# A nanobody on an acidic, aromatic-lined surface: worked variants

The surface in question belongs to a DUF2283 domain-containing protein from Archaea, and the binder covering it is a nanobody. Structures and binding effects alike are computed here, not observed in an experiment.

Target sequence: MEGAMRIYYDEEGDYLTIFIGDSKPNYGEEIAEDITLFKDEETNEIIGIGILNFRERAKSLKDIELNLPFKVNFSALSV
Starting nanobody: QVQLVESGGGSVQAGGSLRLSCAASGSVSSLYAAGWFRQAPGKEREGVAALNTRIGIPYYANSVKGRFTVSLDNAKNTVYLQMNSLKPEDTALYYCAAPAKAISRMLQPDKYDYWGQGTQVTVSA

Predicted starting complex, target first:
């Protein structure tokens, strides 16, 4: 899986999304409370993750642990 | 408050197609999701498809994946369920629903707060 990491936070819904690569047709598969994998409709490959109640999770003094199914390329980060 | 009105139900032969519509009105600018549910006589209401309307991500029950497609027309505040390759077991009263807040478990009926009155879909062999 290649491409830019796109992070979007819906503040009103408290929903964080992380996608890798270009936008493509995909569907959600809920794997745990508030955690959704986004999968390519054709290949079923994981192309992103969604986290509901992200701010509530961050308010606990616990780490937010994401077992991402892909590697992050920080050299591609643009600020 | 959100008002939901389903339409597009009817009778069709197996293998046919129908498109259901769910027109939303009221406070729709805060809509987080829309779900399609169905209930056949003697059975519990079950989730069919849902859409996170803010990010455009659909969810499907295994029994309909690949045959049904959920979508949103923002200009009309209308959620659609395109049903292809219909089977007799798809016969049911179909409901549109929306939650009052962002939810997980998009196909669970108890997560939804606003409900339409339903539209009948009948699929004959």
């Amino acid at each position: 899986m290649e491409g830019a990491m796109r992070i979007y936070y819906d503040e009103e819904g408290d929903y964080l999304t992380i996608f890798i690569g270009d936008s493509k047709p995909n569907y959600g598969e809920e794997i745990a409370e508030d955690i959704t994998l986004f999968k390519d409709e054709e290949t079923n490959e994981i192309i992103g993750i969604g986290i509901l109640n992200f701010r509530e999770r961050a308010k606990s003094l616990k780490d937010i642990e994401l077992n991402l199914p892909f590697k992050v390329n920080f050299s591609a980060l643009s600020v | 408050q959100v008002q939901l009105v389903e339409s597009g139900g009817g009778s069709v032969q197996a293998g046919g197609s129908l498109r259901l519509s769910c027109a939303a009105s009221g406070s729709v600018s805060s809509l987080y999701a829309a779900g399609w549910f169905r209930q056949a006589p003697g059975k519990e209401r079950e989730g069919v498809a849902a859409l996170n309307t803010r990010i455009g991500i659909p969810y499907y029950a295994n029994s309909v994946k690949g045959r049904f497609t959920v979508s949103l027309d923002n200009a009309k505040n209308t959620v659609y369920l395109q049903m292809n390759s219909l089977k007799p077991e798809d016969t049911a009263l179909y409901y549109c629903a929306a939650p009052a807040k962002a939810i997980s478990r998009m196909l669970q009926p108890d997560k939804y707060d606003y409900w339409g009155q339903g539209t009948q879909v009948t699929v004959s062999a």

Residues are numbered sequentially along each chain, not by an antibody scheme.

The covered surface is mostly strand, with a helical edge at E12 and G13 and a loop at E33 and D34. It mixes acids (D10, E12, E30, E33, D34) with aromatics (Y8, Y15, Y27, F38). In the starting model, binder CDR2 crosses the strands: R54 pairs with D10 and E12, while I55 and I57 lie against aromatics. CDR1 offers Y32 to the helical edge, and CDR3 runs along E30, E33 and D34.

Each variant is compared with the running best, and replaces it only if predicted to be better.

## Y32->F with S104->K

Q: In CDR1, Y32 rests against the target's E12 and G13; in CDR3, S104 hydrogen-bonds to its D34. Are Y32->F and S104->K together harmful or helpful?

A: Harmful, apparently, and by a large margin. The model finds no placement it trusts, so there are no new contacts to read. A lysine near acidic D34 looks reasonable on charge alone, so the contacts don't explain the drop, and the pair hides which mutation matters.

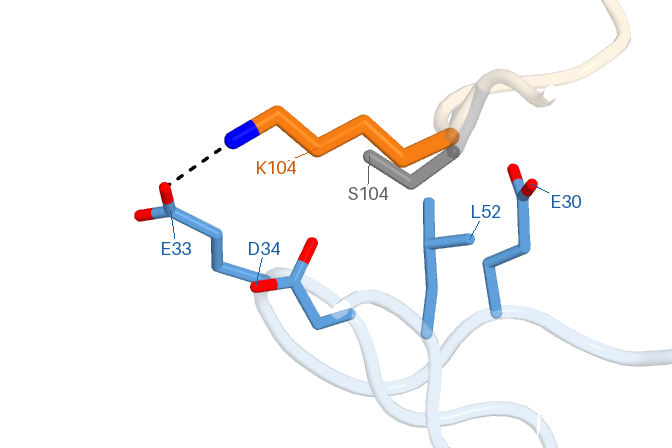
Close-up of S104->K, with the old side chain gray, the new one orange and target residues E30, E33, D34 and L52 blue. Dashes in these pictures mark polar contacts in a single prediction; the text counts only contacts that most of the models share.

## S30->E with R105->M

Q: S30 in CDR1 has no steady contact with the target. R105 in CDR3 forms a salt bridge with the target's E33, and its backbone hydrogen-bonds to E30. Is this pair a neutral change as far as binding goes?

A: Yes, about neutral by prediction. E30 of the binder still touches nothing steadily, and M105 keeps the backbone bond to the target's E30 but loses the salt bridge. Perhaps that bridge, at the edge of the loop, contributes little overall.

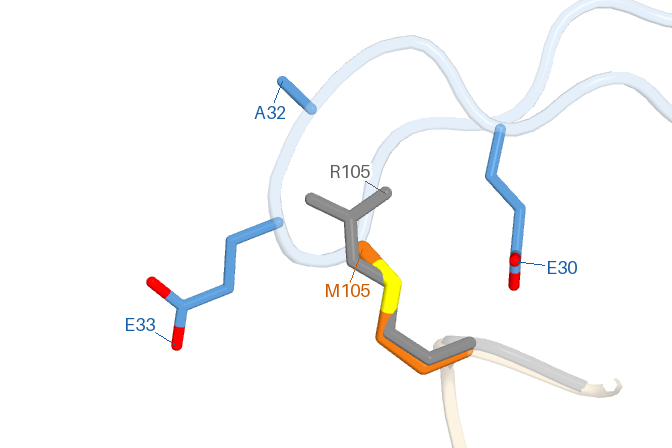
Close-up of R105->M with target residues E30, A32 and E33.

## Y32->E with P58->F

Q: Y32 still sits by the target's E12 and G13. P58 in CDR2 lies against N26 and Y27 and shares a backbone-to-backbone hydrogen bond with G28. Does changing both weaken the predicted interaction between the binder and the target?

A: Yes, the model weakens it greatly, with no trustworthy placement left. One likely factor is that E32 would bring a negative charge towards acidic E12, though P58->F could be just as much to blame.

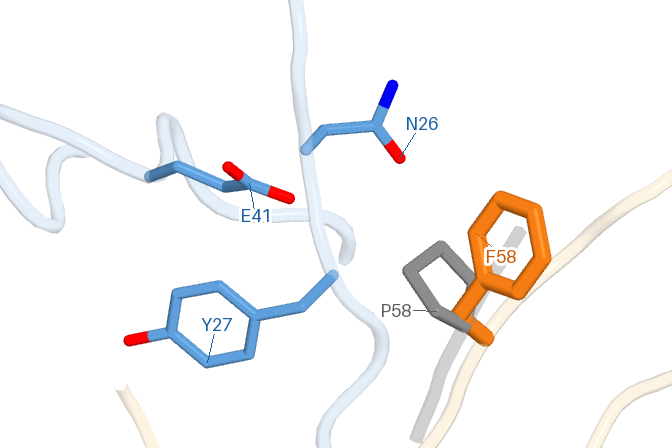
Close-up of P58->F with target residues N26, Y27 and E41.

## R54->Q with I57->F

Q: In CDR2, R54 forms salt bridges with the target's D10 and E12, and I57 nestles against Y27 and F38. Is R54->Q with I57->F an upgrade over the running best for predicted binding?

A: No, it's a steep predicted downgrade, again without a reliable pose. Glutamine is uncharged and cannot replace arginine's salt bridges, which may be part of the cause. The effect of I57->F cannot be separated from it.

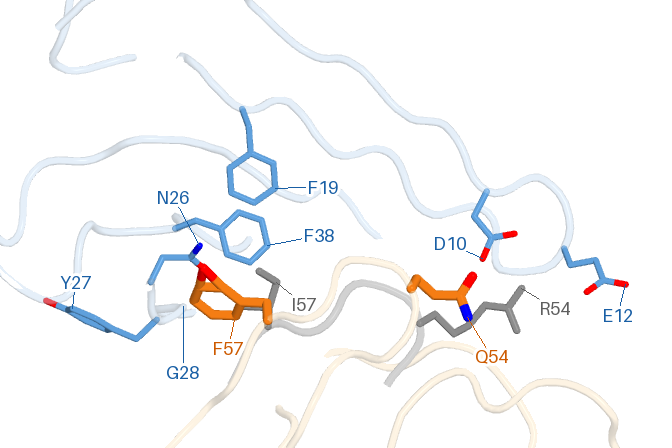
Close-up of R54->Q and I57->F with target residues D10, E12, F19, N26, Y27, G28 and F38.

## N52->G with I57->L

Q: N52 in CDR2 only grazes the target's Y15, while I57 lies against Y27 and F38. If we make both N52->G and I57->L, do we lose predicted affinity?

A: Yes, computed affinity falls sharply, and no dependable pose remains. Leucine is as greasy as isoleucine, so polarity at 57 is not the issue. Glycine may loosen the loop, but the pair leaves that open.

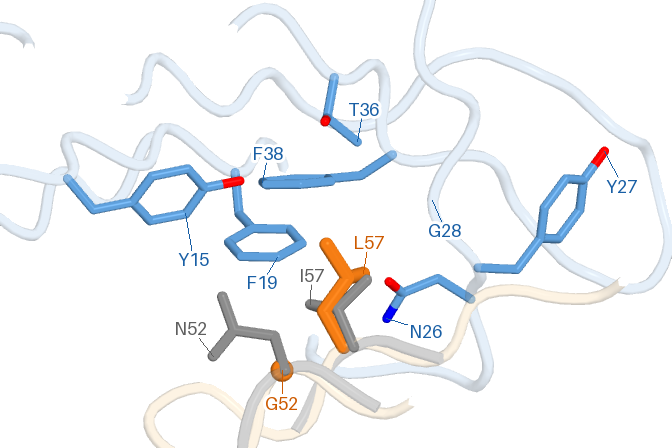
Close-up of N52->G and I57->L with target residues Y15, F19, N26, Y27, G28, T36 and F38.

## Y32->F with R54->F

Q: Y32 touches the target's E12 and G13, and R54 holds its salt bridges with D10 and E12. Is replacing both with phenylalanine harmful or helpful?

A: Harmful, apparently, though the pose survives. F32 keeps only E12, and F54 lies against D10 and Y15; binder Y60 also picks up Y27. The likeliest cost is the lost positive charge beside two acids, although both mutations are in play.

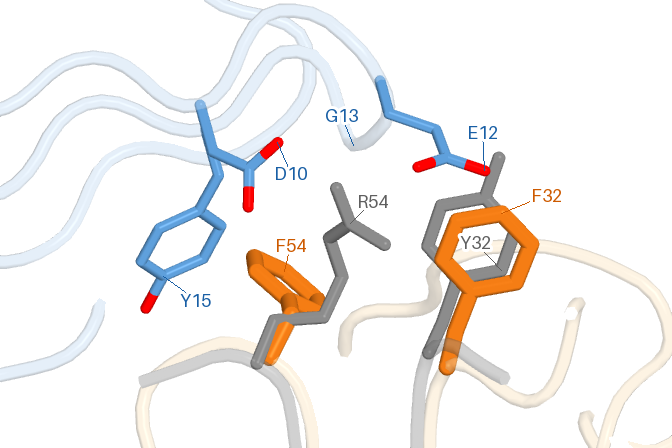
Close-up of Y32->F and R54->F with target residues D10, E12, G13 and Y15.

## Y59->W

Q: Y59, in CDR2, sits against the target's G28, E30 and T36. Is Y59->W a neutral change as far as binding goes?

A: No, it's beneficial by prediction, and W59 joins the running best. It keeps G28 and T36, swaps E30 for F38, and I57 gains N26 as P58 loses it. Tryptophan's larger aromatic surface probably suits F38.

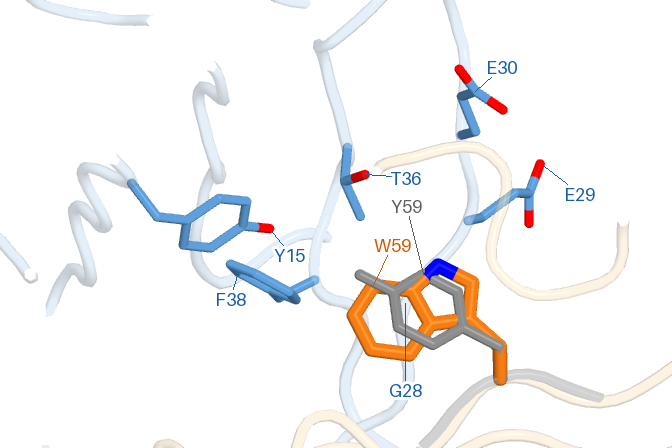
Close-up of Y59->W with target residues Y15, G28, E29, E30, T36 and F38.

## K111->R

Q: K111, in CDR3, has no steady contact with the target. Does K111->R weaken the predicted interaction between the binder and the target?

A: No, the modelled interaction is essentially unaffected. R111 only brushes the target's E33, while S104 now also rests against D34. The charge is positive before and after, so a small effect is unsurprising.

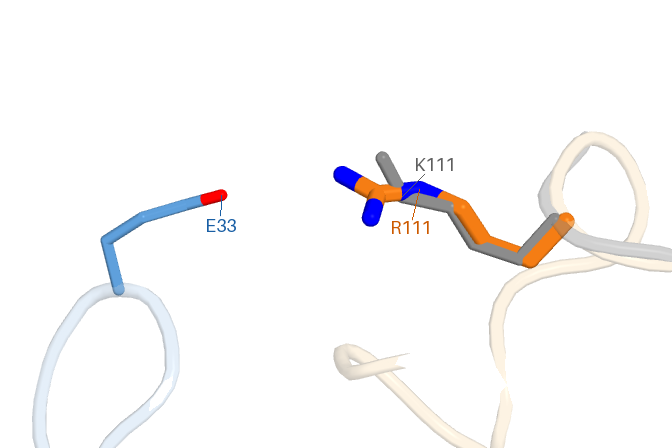
Close-up of K111->R with target residue E33.

## I55->L with W59->Y

Q: In the running best, I55 lies against the target's Y8 and F38, and W59 against G28, T36 and F38. Is I55->L with W59->Y, the latter restoring the starting residue, an upgrade for predicted binding?

A: No, it's a predicted downgrade. L55 trades F38 for Y15, and Y59 trades F38 for E30; I57 loses N26, while S104 gains D34. Both mutated positions give up F38, which may account for the loss, and it fits the earlier gain from W59.

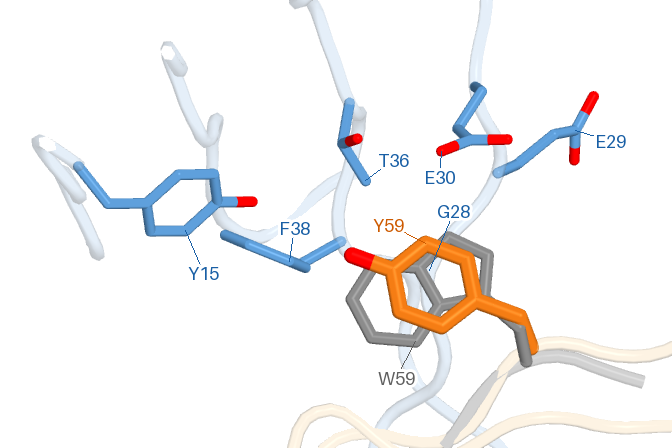
Close-up of W59->Y with target residues Y15, G28, E29, E30, T36 and F38.

## Y32->H with R105->F

Q: Y32 touches the target's E12 and G13. R105 rests on E30, bonds to it through its backbone, and forms a salt bridge with E33. If we make both Y32->H and R105->F, do we lose predicted affinity?

A: No, we gain it, according to the model, and both mutations are carried forward. H32 keeps E12 only. F105 keeps the backbone bond and lies across E30, A32 and E33, so its broad greasy ring may repay the lost salt bridge. The pair does not show how the credit divides.

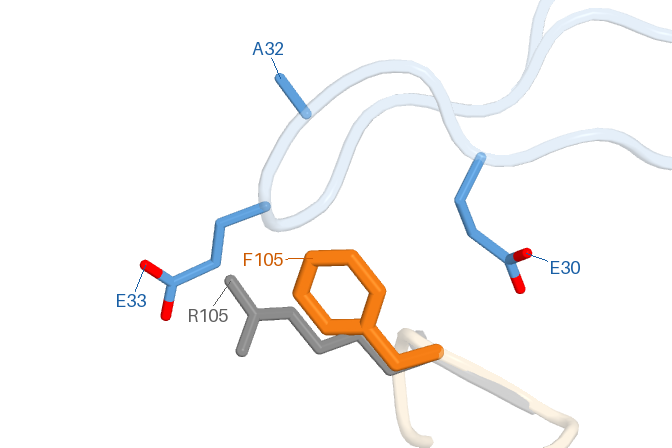
Close-up of R105->F with target residues E30, A32 and E33.

## M106->N

Q: M106, in CDR3, hydrogen-bonds to the target's E30 through its backbone. Is M106->N harmful or helpful?

A: Harmful, apparently, and severely: the confident pose is gone. This mutation stands alone, so the loss is its own. The listed contact doesn't explain it, since asparagine has a backbone too; perhaps the loop needs a greasy side chain here.

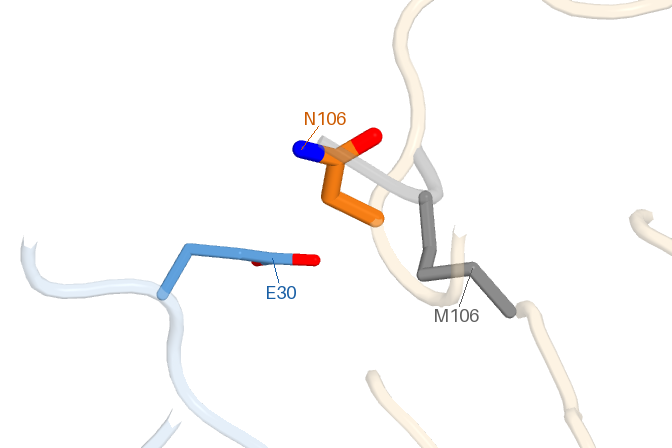
Close-up of M106->N, laid onto the earlier design's pose, with target residue E30.

## G56->D with K111->R

Q: Neither G56 in CDR2 nor K111 in CDR3 has a steady contact with the target. Is the pair G56->D and K111->R a neutral change as far as binding goes?

A: No, it's beneficial by prediction, and both mutations enter the running best. D56 still touches nothing steadily, but R111 now forms a salt bridge with the target's E33, a natural match of opposite charges. K111->R was neutral in an earlier background, so the share owed to each mutation is unsettled.

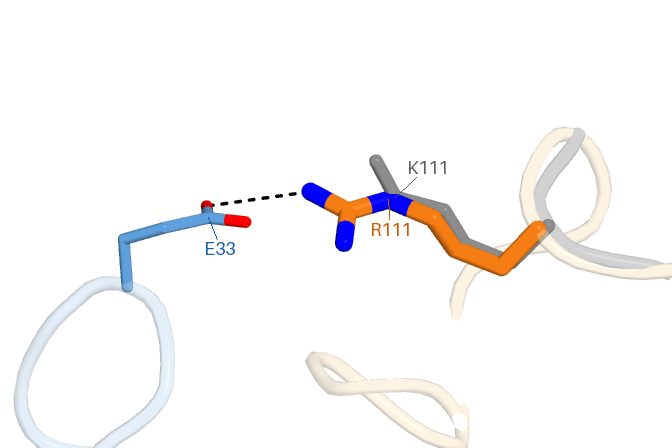
Close-up of K111->R with target residue E33.

## I55->M with S104->W

Q: I55 lies against the target's Y8 and F38, and the side chain of S104 hydrogen-bonds to the backbone of D34. Does I55->M with S104->W weaken the predicted interaction?

A: Yes, the model weakens it greatly, even though contacts multiply. M55 meets Y8, Y15 and T17. W104 keeps its bond to D34 and spreads over Y15, D34, I35, T36, G50 and L52, while N52, W59 and A102 gain contacts as well. The contacts don't explain this result; more touching is not always better.

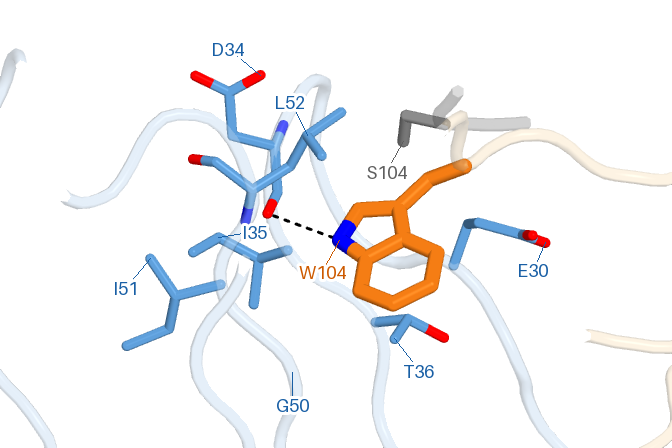
Close-up of S104->W with target residues E30, D34, I35, T36, G50, I51 and L52.

## F105->K

Q: F105 lies across the target's E30, A32 and E33, with a backbone bond to E30. Is F105->K an upgrade over the running best for predicted binding?

A: No, it's a predicted downgrade. K105 keeps only the backbone bond. W59 loses its contact and hydrogen bond with E30, and S104 bonds to D34 differently. Despite the acids nearby, lysine's charge apparently doesn't make up for the phenylalanine's lost contact surface.

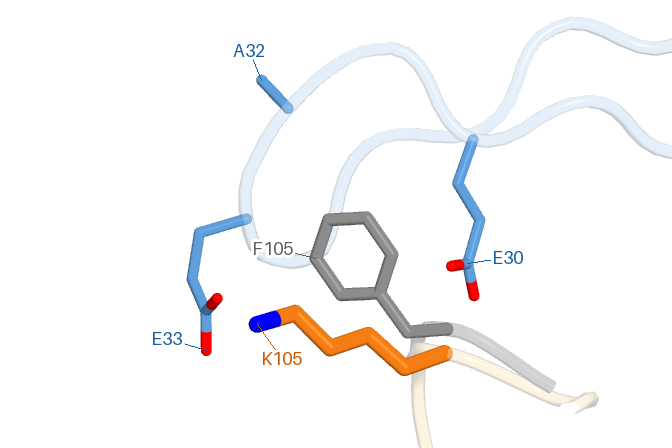
Close-up of F105->K with target residues E30, A32 and E33.

## A102->V

Q: A102, in CDR3, sits against the target's G13. If we make A102->V, do we lose predicted affinity?

A: Yes, computed affinity falls. V102 keeps G13 and adds Y15 and L52, and R54 now rests on E12, so the contacts don't explain the loss. Valine's extra bulk may fit poorly in this spot.

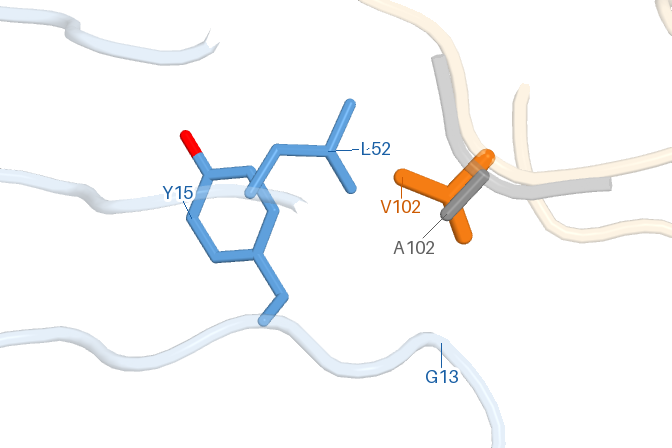
Close-up of A102->V with target residues G13, Y15 and L52.

## I103->S

Q: I103, in CDR3, just grazes the target's L52. Is I103->S harmful or helpful?

A: Harmful, apparently. S103 grazes L52 just as before, but elsewhere I55 loses F38 and I57 loses F19 and N26, while R54, P58 and Y60 each gain a contact. Swapping a greasy side chain for a small polar one may unsettle the loop.

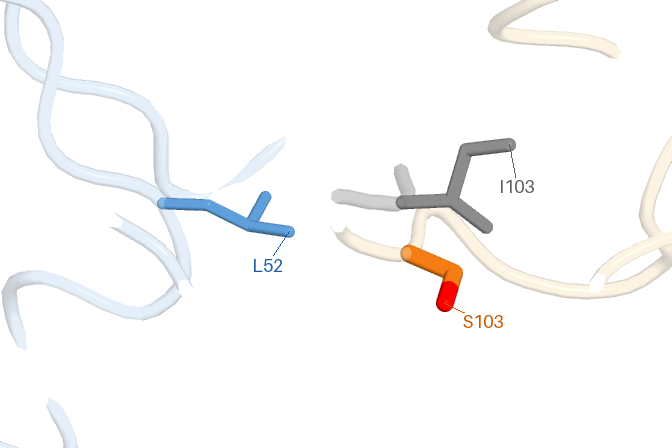
Close-up of I103->S with target residue L52.

## S104->N

Q: The side chain of S104 hydrogen-bonds to the backbone of the target's D34. Is S104->N a neutral change as far as binding goes?

A: Yes, about neutral by prediction, so serine stays. N104 bonds instead to the backbone of E33 and to T36. One small polar side chain seems to stand in for another.

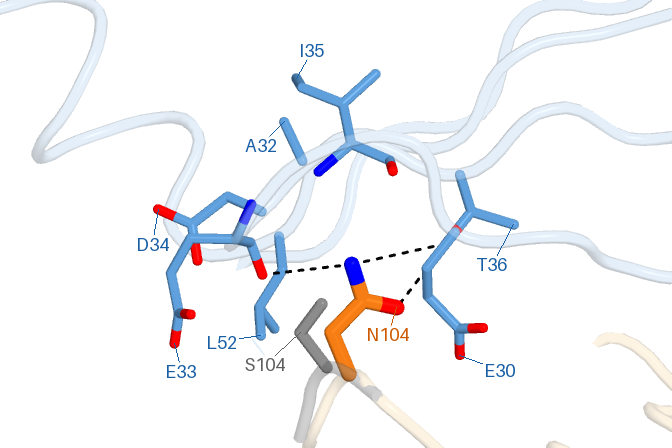
Close-up of S104->N with target residues E30, A32, E33, D34, I35, T36 and L52.

## The best design and what this target wants

The overall best carries Y32->H, G56->D, Y59->W, R105->F and K111->R, and is predicted to be far better than the start.

Best design: QVQLVESGGGSVQAGGSLRLSCAASGSVSSLHAAGWFRQAPGKEREGVAALNTRIDIPWYANSVKGRFTVSLDNAKNTVYLQMNSLKPEDTALYYCAAPAKAISFMLQPDRYDYWGQGTQVTVSA

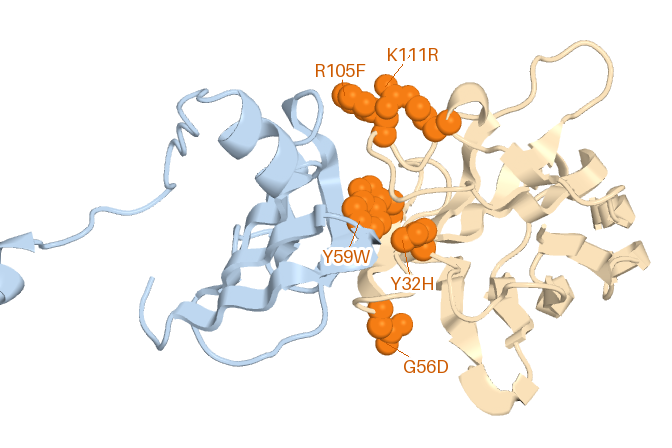
The whole final complex, target pale blue and binder pale orange, with the side chains that differ from the start as orange spheres.

The predictions favor a greasy, aromatic-friendly CDR2. W59 has the clearest support, improving on tyrosine by itself, with F38 within its reach. Isoleucine at 55 and 57 meets the target's aromatics; every replacement tried there lost, though always alongside another mutation. P58 is best left alone for the same guarded reason.

Positive charge belongs where it can meet acids. R54 faces D10 and E12, and both pairs that removed it lost. R111 can reach E33, but its benefit appeared only together with G56->D, which makes no contact of its own.

In CDR3, position 105 favors phenylalanine over lysine, across E30, A32 and E33. Positions 102, 103 and 106 favor the original alanine, isoleucine and methionine, each supported by a single mutation. Position 104 accepts serine or asparagine; lysine and tryptophan appeared only in failing pairs. At 32, histidine came with a gain, but its own share is unknown.

What to avoid, then, is uncharged side chains at 54, extra bulk at 102, polar ones at 103 and 106, and the assumption that more contacts mean stronger predicted binding.